The target is an alpha/beta fold hydrolase from Nesterenkonia.

Target sequence: MSHFVLIPGLWLQASSWDQVVPHLESAGHSADALTLPSAAGTTLQEWTDSVVKALDTAQQPVVLVGHSAGCGLAYAAADARPERVRRLVLIGGFPLPDGMPLLDEDLPAEALIELPEFSVFSEEDLAGLDDAALEQFRAESVPVPAAVFESTLSLRNPARLQIPTTAVCTEYSAAQLKKWTDEGLPPTTELPKLAELNYIDLPTGHWPQFSRPKDLAELLVRAAGD

Starting nanobody, numbered sequentially along the chain: QVKLEESGGGSVQTGGSLRLTCAASGRTLNILAMGWFRQAPGKEREFVSGIKWFTDGTGYADSVKGRFTISRDNAKNTVDLQMNSLKPEDTAIYYCAAKPYDGFLLIRSFVQYWGQGTQVTVSS

Backbone model:
């Protein structure tokens, strides 16, 4: 019996996990799918505090799951509460290093970043998303407050490096991620520091919550058992 | 710390072709996607095409699909846009764009580096 805390990626909210959570519950687990604050001016600290609140509220240390940019946020929250995180699962994103923003951007702090036209994403990103999935994504999307990206991660607790971590590779493979890590690409530089890192391929686009929700849930259940 | 230089713009008649090239220099290890935006007079800058730096991932605005092809040469740090079957509505200043970090293509708000632009004019 594990408790999952699920952090959405950009433009997504708790409902992006609606096809995943029932499979976790059928396997005897519980889940808290988060919706991050989306008001203009929302800060990285407010996003981090939202996750930390979920960690502190849970009855036991959790399996903390991040998707995409939510991976960096998961890692920041795990740094703040390493004893409250039994396992990290990072889906299609990175455990970003100290001093890095979740994303680079050049917008005013008051800006809200809306979900763009899907044509700006590559075919490999969109793999597995039919028209119904894209319609749902758009209908349930939330804007991203640009102020989140004005500050950088402040990682202070090396105990974060002892948390067992699973990297779930989707539109890019585990082999590609390892290659980027060996080449020293800046968002990957925390990966070699982790004491226990497992890589799992789940070949699909960038949003397995929509394209392969059952397979994603089975992967999360297995990660919780490790 | 990344510099982008465009070339290949000019004037052609409707139905013609042009090839744009963008060369990146400086700290190019940080670039994960490059591509092109365009801006017609009185309009906002819009996405045209993008390519991921370390995969074969490409994307195209609906208005150019099937007519434009983006490609990259990592050894030369260049990205090309082959523009075929040009129409008067393709007339714009074309800007090379690059962003560092993340696995997405070029979302305008996430672009960190811009070229100075090259004019493309398609006459009737």
């Amino acid at each position: 019996m594990s408790h999952f805390v699920l952090i959405p990626g950009l433009w997504l909210q708790a409902s992006s996990w609606d096809q995943v959570v029932p499979h976790l519950e059928s396997a005897g687990h519980s889940a808290d799918a988060l919706t991050l604050p989306s008001a203009a001016g929302t800060t990285l600290q407010e996003w981090t505090d939202s996750v930390v609140k979920a960690l502190d509220t849970a009855q036991q240390p959790v399996v903390l799951v991040g998707h995409s940019a939510g991976c960096g946020l998961a890692y920041a929250a795990a740094d703040a509460r390493p004893e409250r995180v039994r396992r990290l699962v990072l889906i299609g994103g990175f455990p970003l290093p100290d001093g890095m923003p979740l994303l680079d951007e050049d917008l005013p702090a008051e800006a809200l970043i809306e979900l763009p036209e899907f044509s700006v994403f590559s075919e490999e990103d969109l793999a597995g998303l039919d028209d119904a999935a894209l319609e749902q994504f758009r209908a349930e999307s939330v804007p991203v407050p640009a102020a989140v990206f004005e500050s950088t991660l402040s990682l202070r607790n090396p105990a974060r490096l002892q948390i067992p971590t699973t990297a779930v590779c989707t539109e890019y493979s585990a082999a590609q991620l390892k290659k980027w890590t060996d080449e020293g690409l800046p968002p990957t530089t925390e990966l070699p520091k982790l004491a226990e890192l497992n890589y799992i391929d789940l070949p699909t686009g960038h949003w397995p919550q929509f394209s392969r929700p059952k397979d994603l849930a089975e992967l999360l259940v297995r990660a919780a058992g490790d | 710390q990344v510099k982008l230089e465009e070339s290949g713009g000019g004037s052609v008649q409707t139905g013609g072709s042009l090839r744009l090239t963008c060369a990146a220099s400086g700290r190019t290890l940080n670039i994960l996607a490059m591509g092109w935006f365009r801006q017609a007079p009185g309009k906002e800058r819009e996405f045209v095409s993008g390519i991921k730096w370390f995969t074969d991932g490409t994307g195209y605005a609906d208005s150019v699909k099937g007519r434009f092809t983006i490609s990259r040469d990592n050894a030369k740090n260049t990205v090309d846009l082959q523009m075929n079957s040009l129409k008067p509505e393709d007339t714009a200043i074309y800007y090379c764009a690059a962003k560092p970090y993340d696995g997405f293509l070029l979302i305008r708000s996430f672009v960190q580096y811009w070229g100075q632009g090259t004019q493309v004019t398609v006459s009737s």

All structures and binding outcomes here are computed predictions, not experimental measurements.

Round 1. The binder's Asp102 rests on target Leu103, and its Phe104 on target Trp11, Phe121 and His206. Is the D102P, F104L version a better binder than the start?

Result: No, they are predicted to be on par, and the start is retained. The proline meets target Phe94 and Pro187, while the leucine trades Trp11 for Asp125 and Trp207. Gains and losses may cancel.

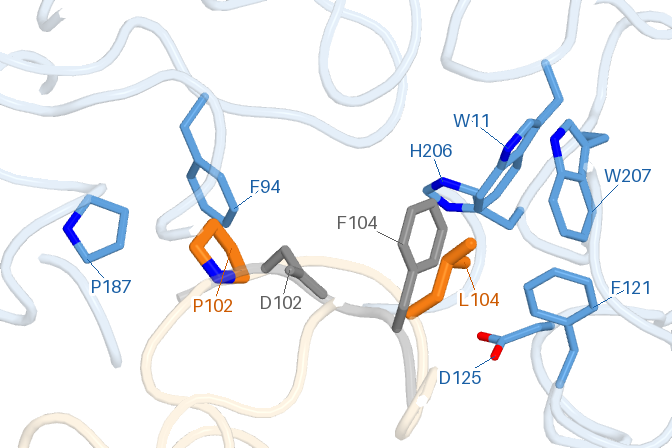
F104L and D102P, with old side chains gray, new ones orange, and target residues including Phe94 and His206 blue. Throughout, dashed lines are the polar contacts of just the one model drawn; the text follows the consensus of the predictions, so the two can differ.

Round 2. Besides Asp102 on target Leu103, the binder has Gln112 grazing target Asp104. Is it improved by D102L and Q112H?

Result: It appears not; predicted binding worsens sharply. No reliable bound arrangement emerges, so contacts cannot explain the loss.

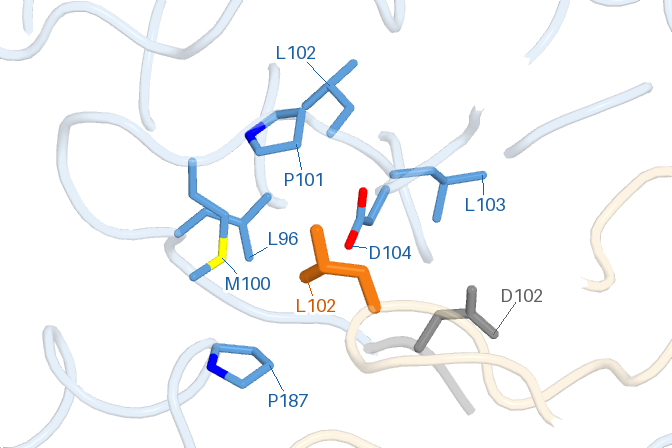
D102L beside target Leu103, Asp104 and Pro187.

Round 3. Binder Leu29 brushes target Glu183 and Leu185, and binder Leu106 brushes target Val120. Do L29Q and L106A raise, lower or preserve binding?

Result: They lower predicted binding greatly, leaving the binder's placement uncertain. One or both leucines may support the shape of their loops.

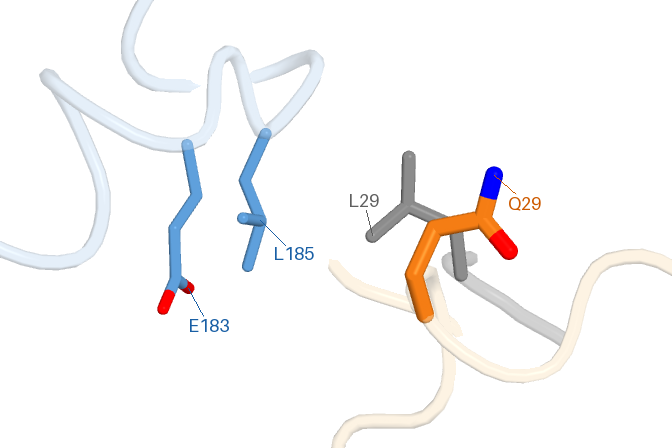
L29Q near target Glu183 and Leu185.

Round 4. Binder Tyr101 lies against target Pro187, and binder Asp102 against target Leu103. Does the Y101S, D102P version beat the best design so far?

Result: No, they are modelled as about equal, so the start stays. The serine finds no lasting partner, but the proline reaches target Phe94 and Pro187, perhaps compensating for the missing ring.

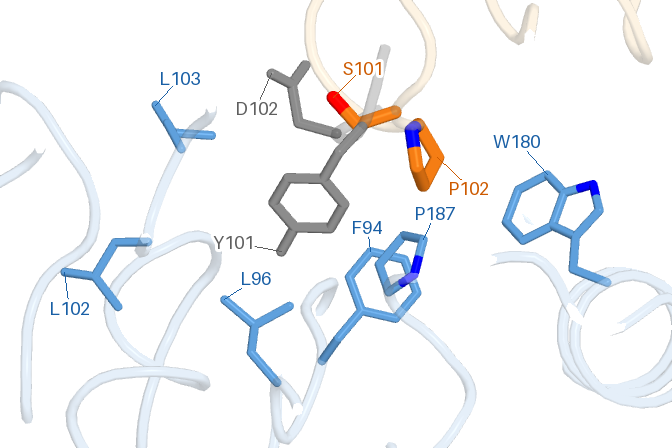
Y101S and D102P with target Phe94, Leu103 and Pro187.

Round 5. In the binder's CDR3 loop, Asp102 contacts target Leu103, Gly103 skims target Asp125, Phe104 meets target Trp11, Phe121 and His206, and Ser109 touches target Leu107. Is the binder improved by D102P, G103Y, F104L and S109W?

Result: It appears so; predicted binding improves, and all four swaps carry forward. The new tyrosine lies against target Gly93, Phe94, Leu103 and His206. The proline meets target Phe94, Tyr172 and Trp180, the leucine trades target Trp11 for Trp207, and the tryptophan adds target Ile113. Since D102P with F104L is neutral in round 1, the gain probably involves the other swaps, plausibly through tyrosine filling space that glycine leaves empty.

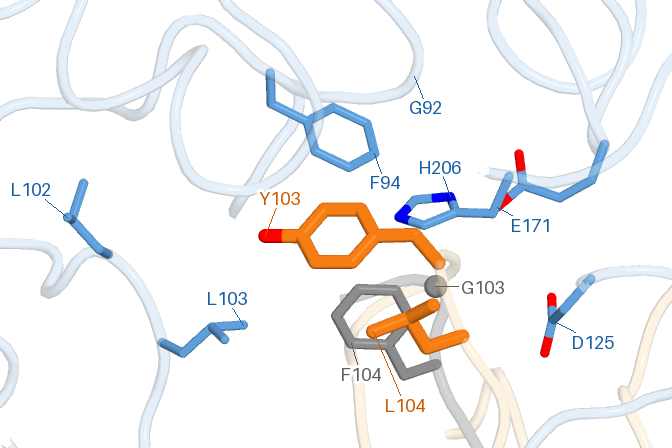
F104L and G103Y among target Phe94, Leu103 and His206.

Round 6. Binder Gly57 grazes target Ser122 and Glu124, and binder Tyr101 contacts target Met100, Leu103 and Pro187. Binder Leu105 rests on target Phe121 and Ser122, with a backbone hydrogen bond to Asp125, while binder Trp109 covers target Leu107 and Ile113. Do G57Y, Y101I, L105N and W109V raise, lower or preserve binding?

Result: They lower it steeply in the prediction. With no dependable structure of the complex, the cause remains open.

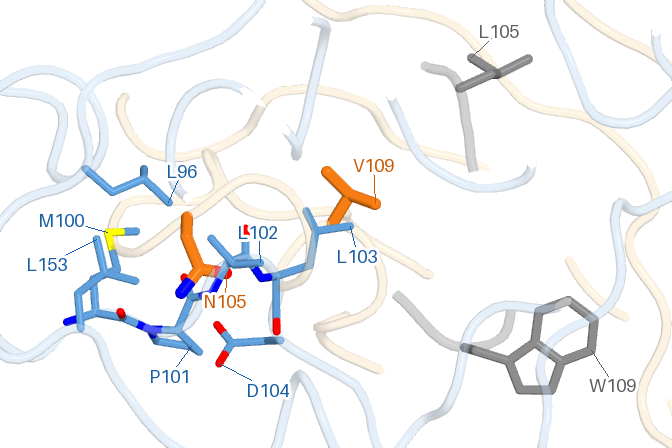
L105N and W109V, overlaid on the earlier design's pose, with target Met100, Leu103 and Asp104.

Round 7. Binder Asn30 lightly touches target Pro186, as binder Gly59 does target Ser119 and Phe121. Is the N30R, G59R version better than the best design so far?

Result: No, it is predicted to be a much poorer binder, with no convincing placement. Long, charged arginines may be hard to accommodate here.

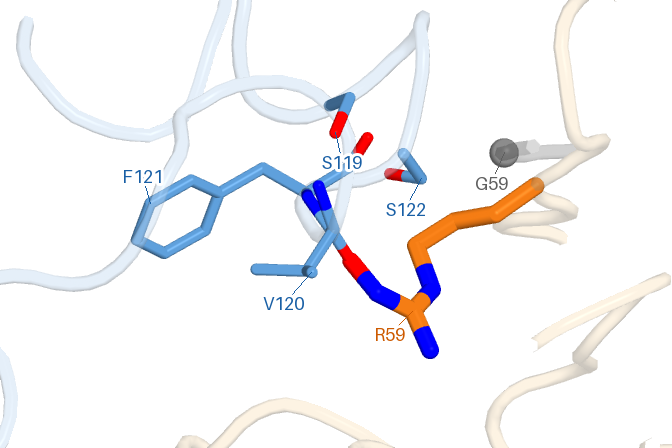
G59R beside target Ser119 through Ser122.

Round 8. Binder Leu32 contacts target Trp180 and Leu185, binder Phe54 target Gln176 and Trp180, and binder Trp109 target Leu107 and Ile113. Is the binder improved by L32F, F54Y and W109A?

Result: It appears so in the model, and this becomes the best design so far. Both new rings touch target Trp180, with the tyrosine also reaching Leu185. Alanine keeps both of the tryptophan's partners, suggesting that bulk is unnecessary there. Binder Leu104 also gains target Trp11 and Asp125, but no single swap can take the credit.

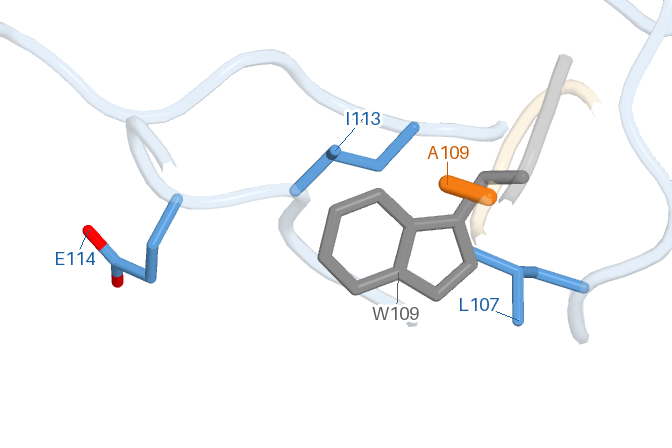
W109A near target Leu107, Ile113 and Glu114.

Round 9. Binder Tyr54 sits on target Trp180 and Leu185, and binder Thr58 pairs backbones with target Glu123. Binder Tyr101 meets target Met100, Leu103 and Asp104, while binder Phe110 nestles among target Leu10, Trp11, Leu103, Glu105, Ile113 and Phe149. Do Y54H, T58V, Y101H and F110Y raise, lower or preserve binding?

Result: They lower predicted binding. Positions 54 and 58 keep their contacts. Binder His101 hydrogen-bonds to the backbone of target Asp104 but loses Met100, and binder Tyr110 loses target Ile113 and Phe149. More polar rings may suit these greasy surfaces less well.

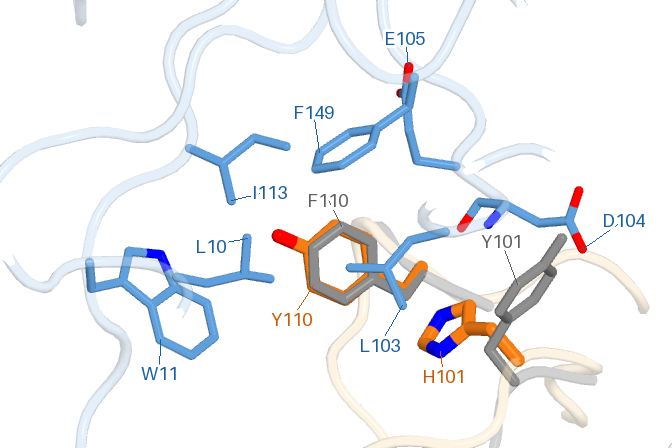
F110Y and Y101H with target Asp104, Ile113 and Phe149.

Round 10. Binder Pro100 skims target Asp104, binder Pro102 meets target Phe94 and Pro187, and binder Leu105 engages target Phe121, Ser122 and Asp125. Is the P100N, P102M, L105R version a better binder?

Result: No, it is expected to bind far more poorly. The asparagine and methionine only graze the target. The arginine forms salt bridges with target Asp125 and Glu171 and a hydrogen bond with His206, but binder Leu104 loses target Trp11, Phe121 and Asp125. The new charge pairs may come at the expense of neighboring packing.

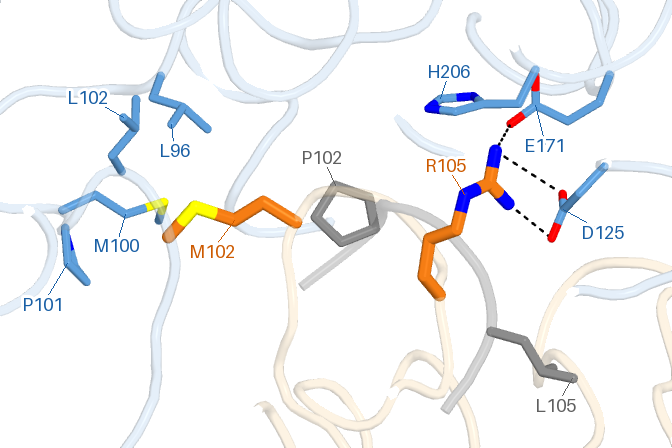
L105R and P102M with target Asp125, Glu171 and His206.

Round 11. Binder Asn30 brushes target Pro186. The binder's tyrosines at 54 and 101 cover target Trp180 and Leu185, and target Met100, Leu103 and Asp104, respectively; its Leu105 engages target Phe121, Ser122 and Asp125. Is it improved by N30D, Y54S, Y101S and L105P?

Result: It appears not; computed binding worsens. The aspartate still brushes target Pro186, both serines shed contacts, and the proline sits on target Val120 and Phe121. Backbone hydrogen bonds to target Asp125 and Glu123 vanish while one to Ser119 appears, suggesting a shifted fit.

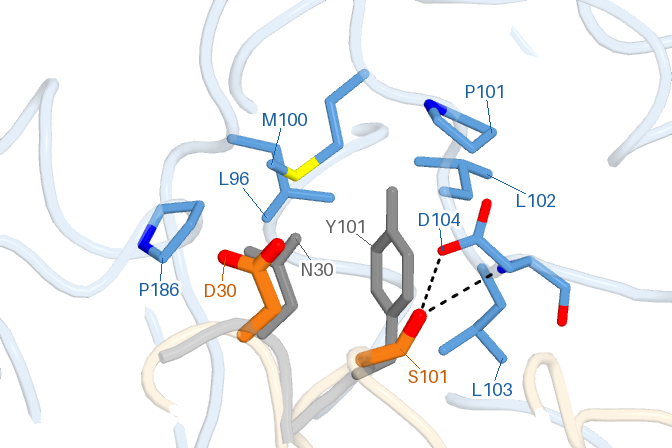
Y101S and N30D with target Met100, Leu103 and Pro186.

Round 12. Binder Tyr103 lies against target Ser68, Ala69, Gly93, Phe94 and Leu103, hydrogen-bonding to the Phe94 backbone. Binder Tyr54 touches target Trp180 and Leu185, binder Pro102 target Phe94 and Pro187, and binder Gln112 target Asp104. Do Y54F, P102V, Y103F and Q112N raise, lower or preserve binding?

Result: They lower modelled binding greatly. Positions 54 and 112 keep their partners, but the valine has no stable contact and binder Phe103 meets only target His206. Losing the hydroxyl, the proline's rigidity, or both may unseat the loop.

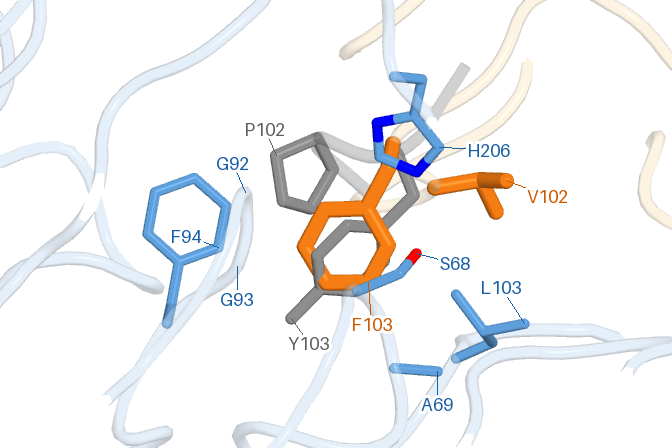
Y103F and P102V near target Ser68, Phe94 and His206.

Round 13. Binder Leu104 contacts target Trp11, Phe121, Asp125, His206 and Trp207. The binder's Tyr54, Tyr103 and Leu105 hold their places by target Trp180, Phe94 and Phe121, respectively. Does the Y54F, Y103G, L104F, L105P version beat the best design so far?

Result: No, its predicted binding is far weaker. The glycine merely grazes target His206, binder Phe104 moves to target Leu10, Ala69 and Leu103, and the proline meets target Trp11 and Phe121. Binder Phe54 keeps only target Trp180. The loop seems to rearrange around the vacated tyrosine site.

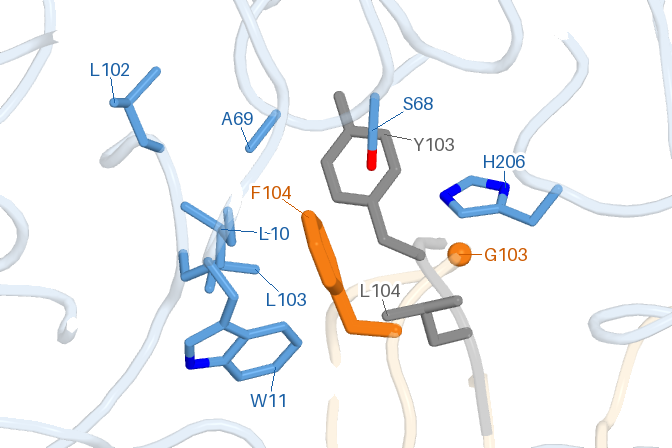
L104F and Y103G among target Leu10, Ala69 and His206.

Round 14. Binder Tyr54 rests on target Trp180 and Leu185, binder Gly57 skims target Ser122 and Glu124, and binder Tyr103 fills the site around target Phe94. Is the binder improved by Y54L, G57L and Y103V?

Result: It appears not; predicted binding falls sharply, and no trustworthy complex emerges. Valine lacks tyrosine's reach and hydroxyl, a plausible cause, though the other swaps may contribute.

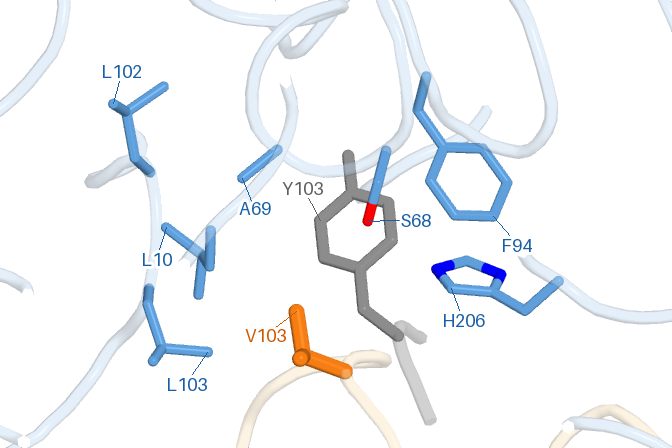
Y103V with target Ser68, Ala69 and Phe94.

Round 15. Binder Asn30 and Pro100 make only glancing contact with target Pro186 and Asp104, respectively. Do N30D and P100V raise, lower or preserve binding?

Result: They raise predicted binding, and both are kept. Their own contacts do not explain why: the aspartate still grazes target Pro186, and the valine has no consistent partner. Binder Tyr101 leaves target Asp104 and gains Leu10 and Phe149, so removing proline may let the loop settle differently.

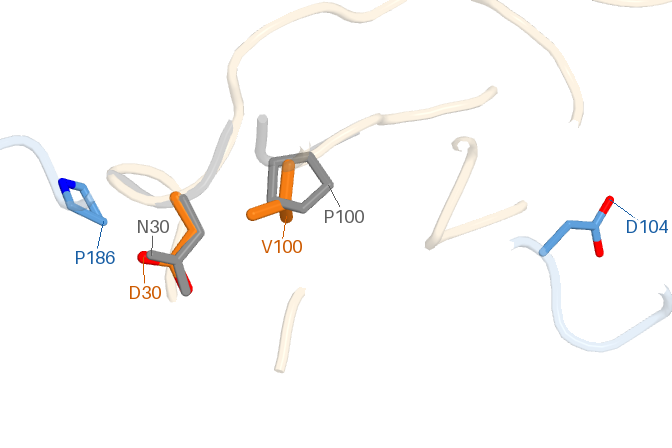
N30D and P100V with target Asp104 and Pro186.

The round 15 design is the overall best, predicted to bind far better than the start, with a confidently modelled interface. It carries N30D, L32F, F54Y, P100V, D102P, G103Y, F104L and S109A.

Final sequence: QVKLEESGGGSVQTGGSLRLTCAASGRTLDIFAMGWFRQAPGKEREFVSGIKWYTDGTGYADSVKGRFTISRDNAKNTVDLQMNSLKPEDTAIYYCAAKVYPYLLLIRAFVQYWGQGTQVTVSS

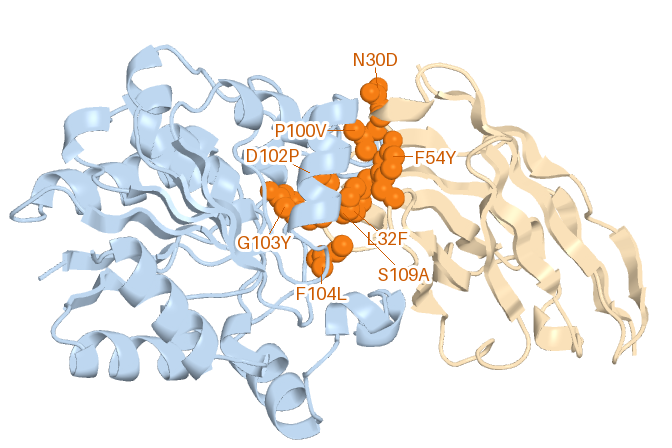
The final complex, with the target pale blue, the binder pale orange, and side chains that differ from the start as orange spheres.

For this target, the predictions favor a largely hydrophobic CDR3. They prefer proline at binder position 102, against target Phe94 and Pro187, and tyrosine at 103, hydrogen-bonding to the backbones of target Ser68 and Phe94. Binder Leu104, Leu105 and Ile107 gather around target Phe121, while binder Tyr101 and Phe110 cover target Leu10 and Phe149. Alanine suffices at 109, and binder Arg108 pairs with target Asp104.

In CDR2, the favored design places an aromatic ring at 54 on target Trp180 and Leu185. Binder Lys52, Thr55 and the Thr58 backbone supply polar partners for the target's acidic Glu123 to Asp125 stretch.

The predictions discourage replacing binder Tyr103 or Leu105, putting bulky residues at Gly57 or Gly59, and using leucine, methionine or valine at 102. Each of these warnings rests on combined swaps, so the blame for any one position remains an inference.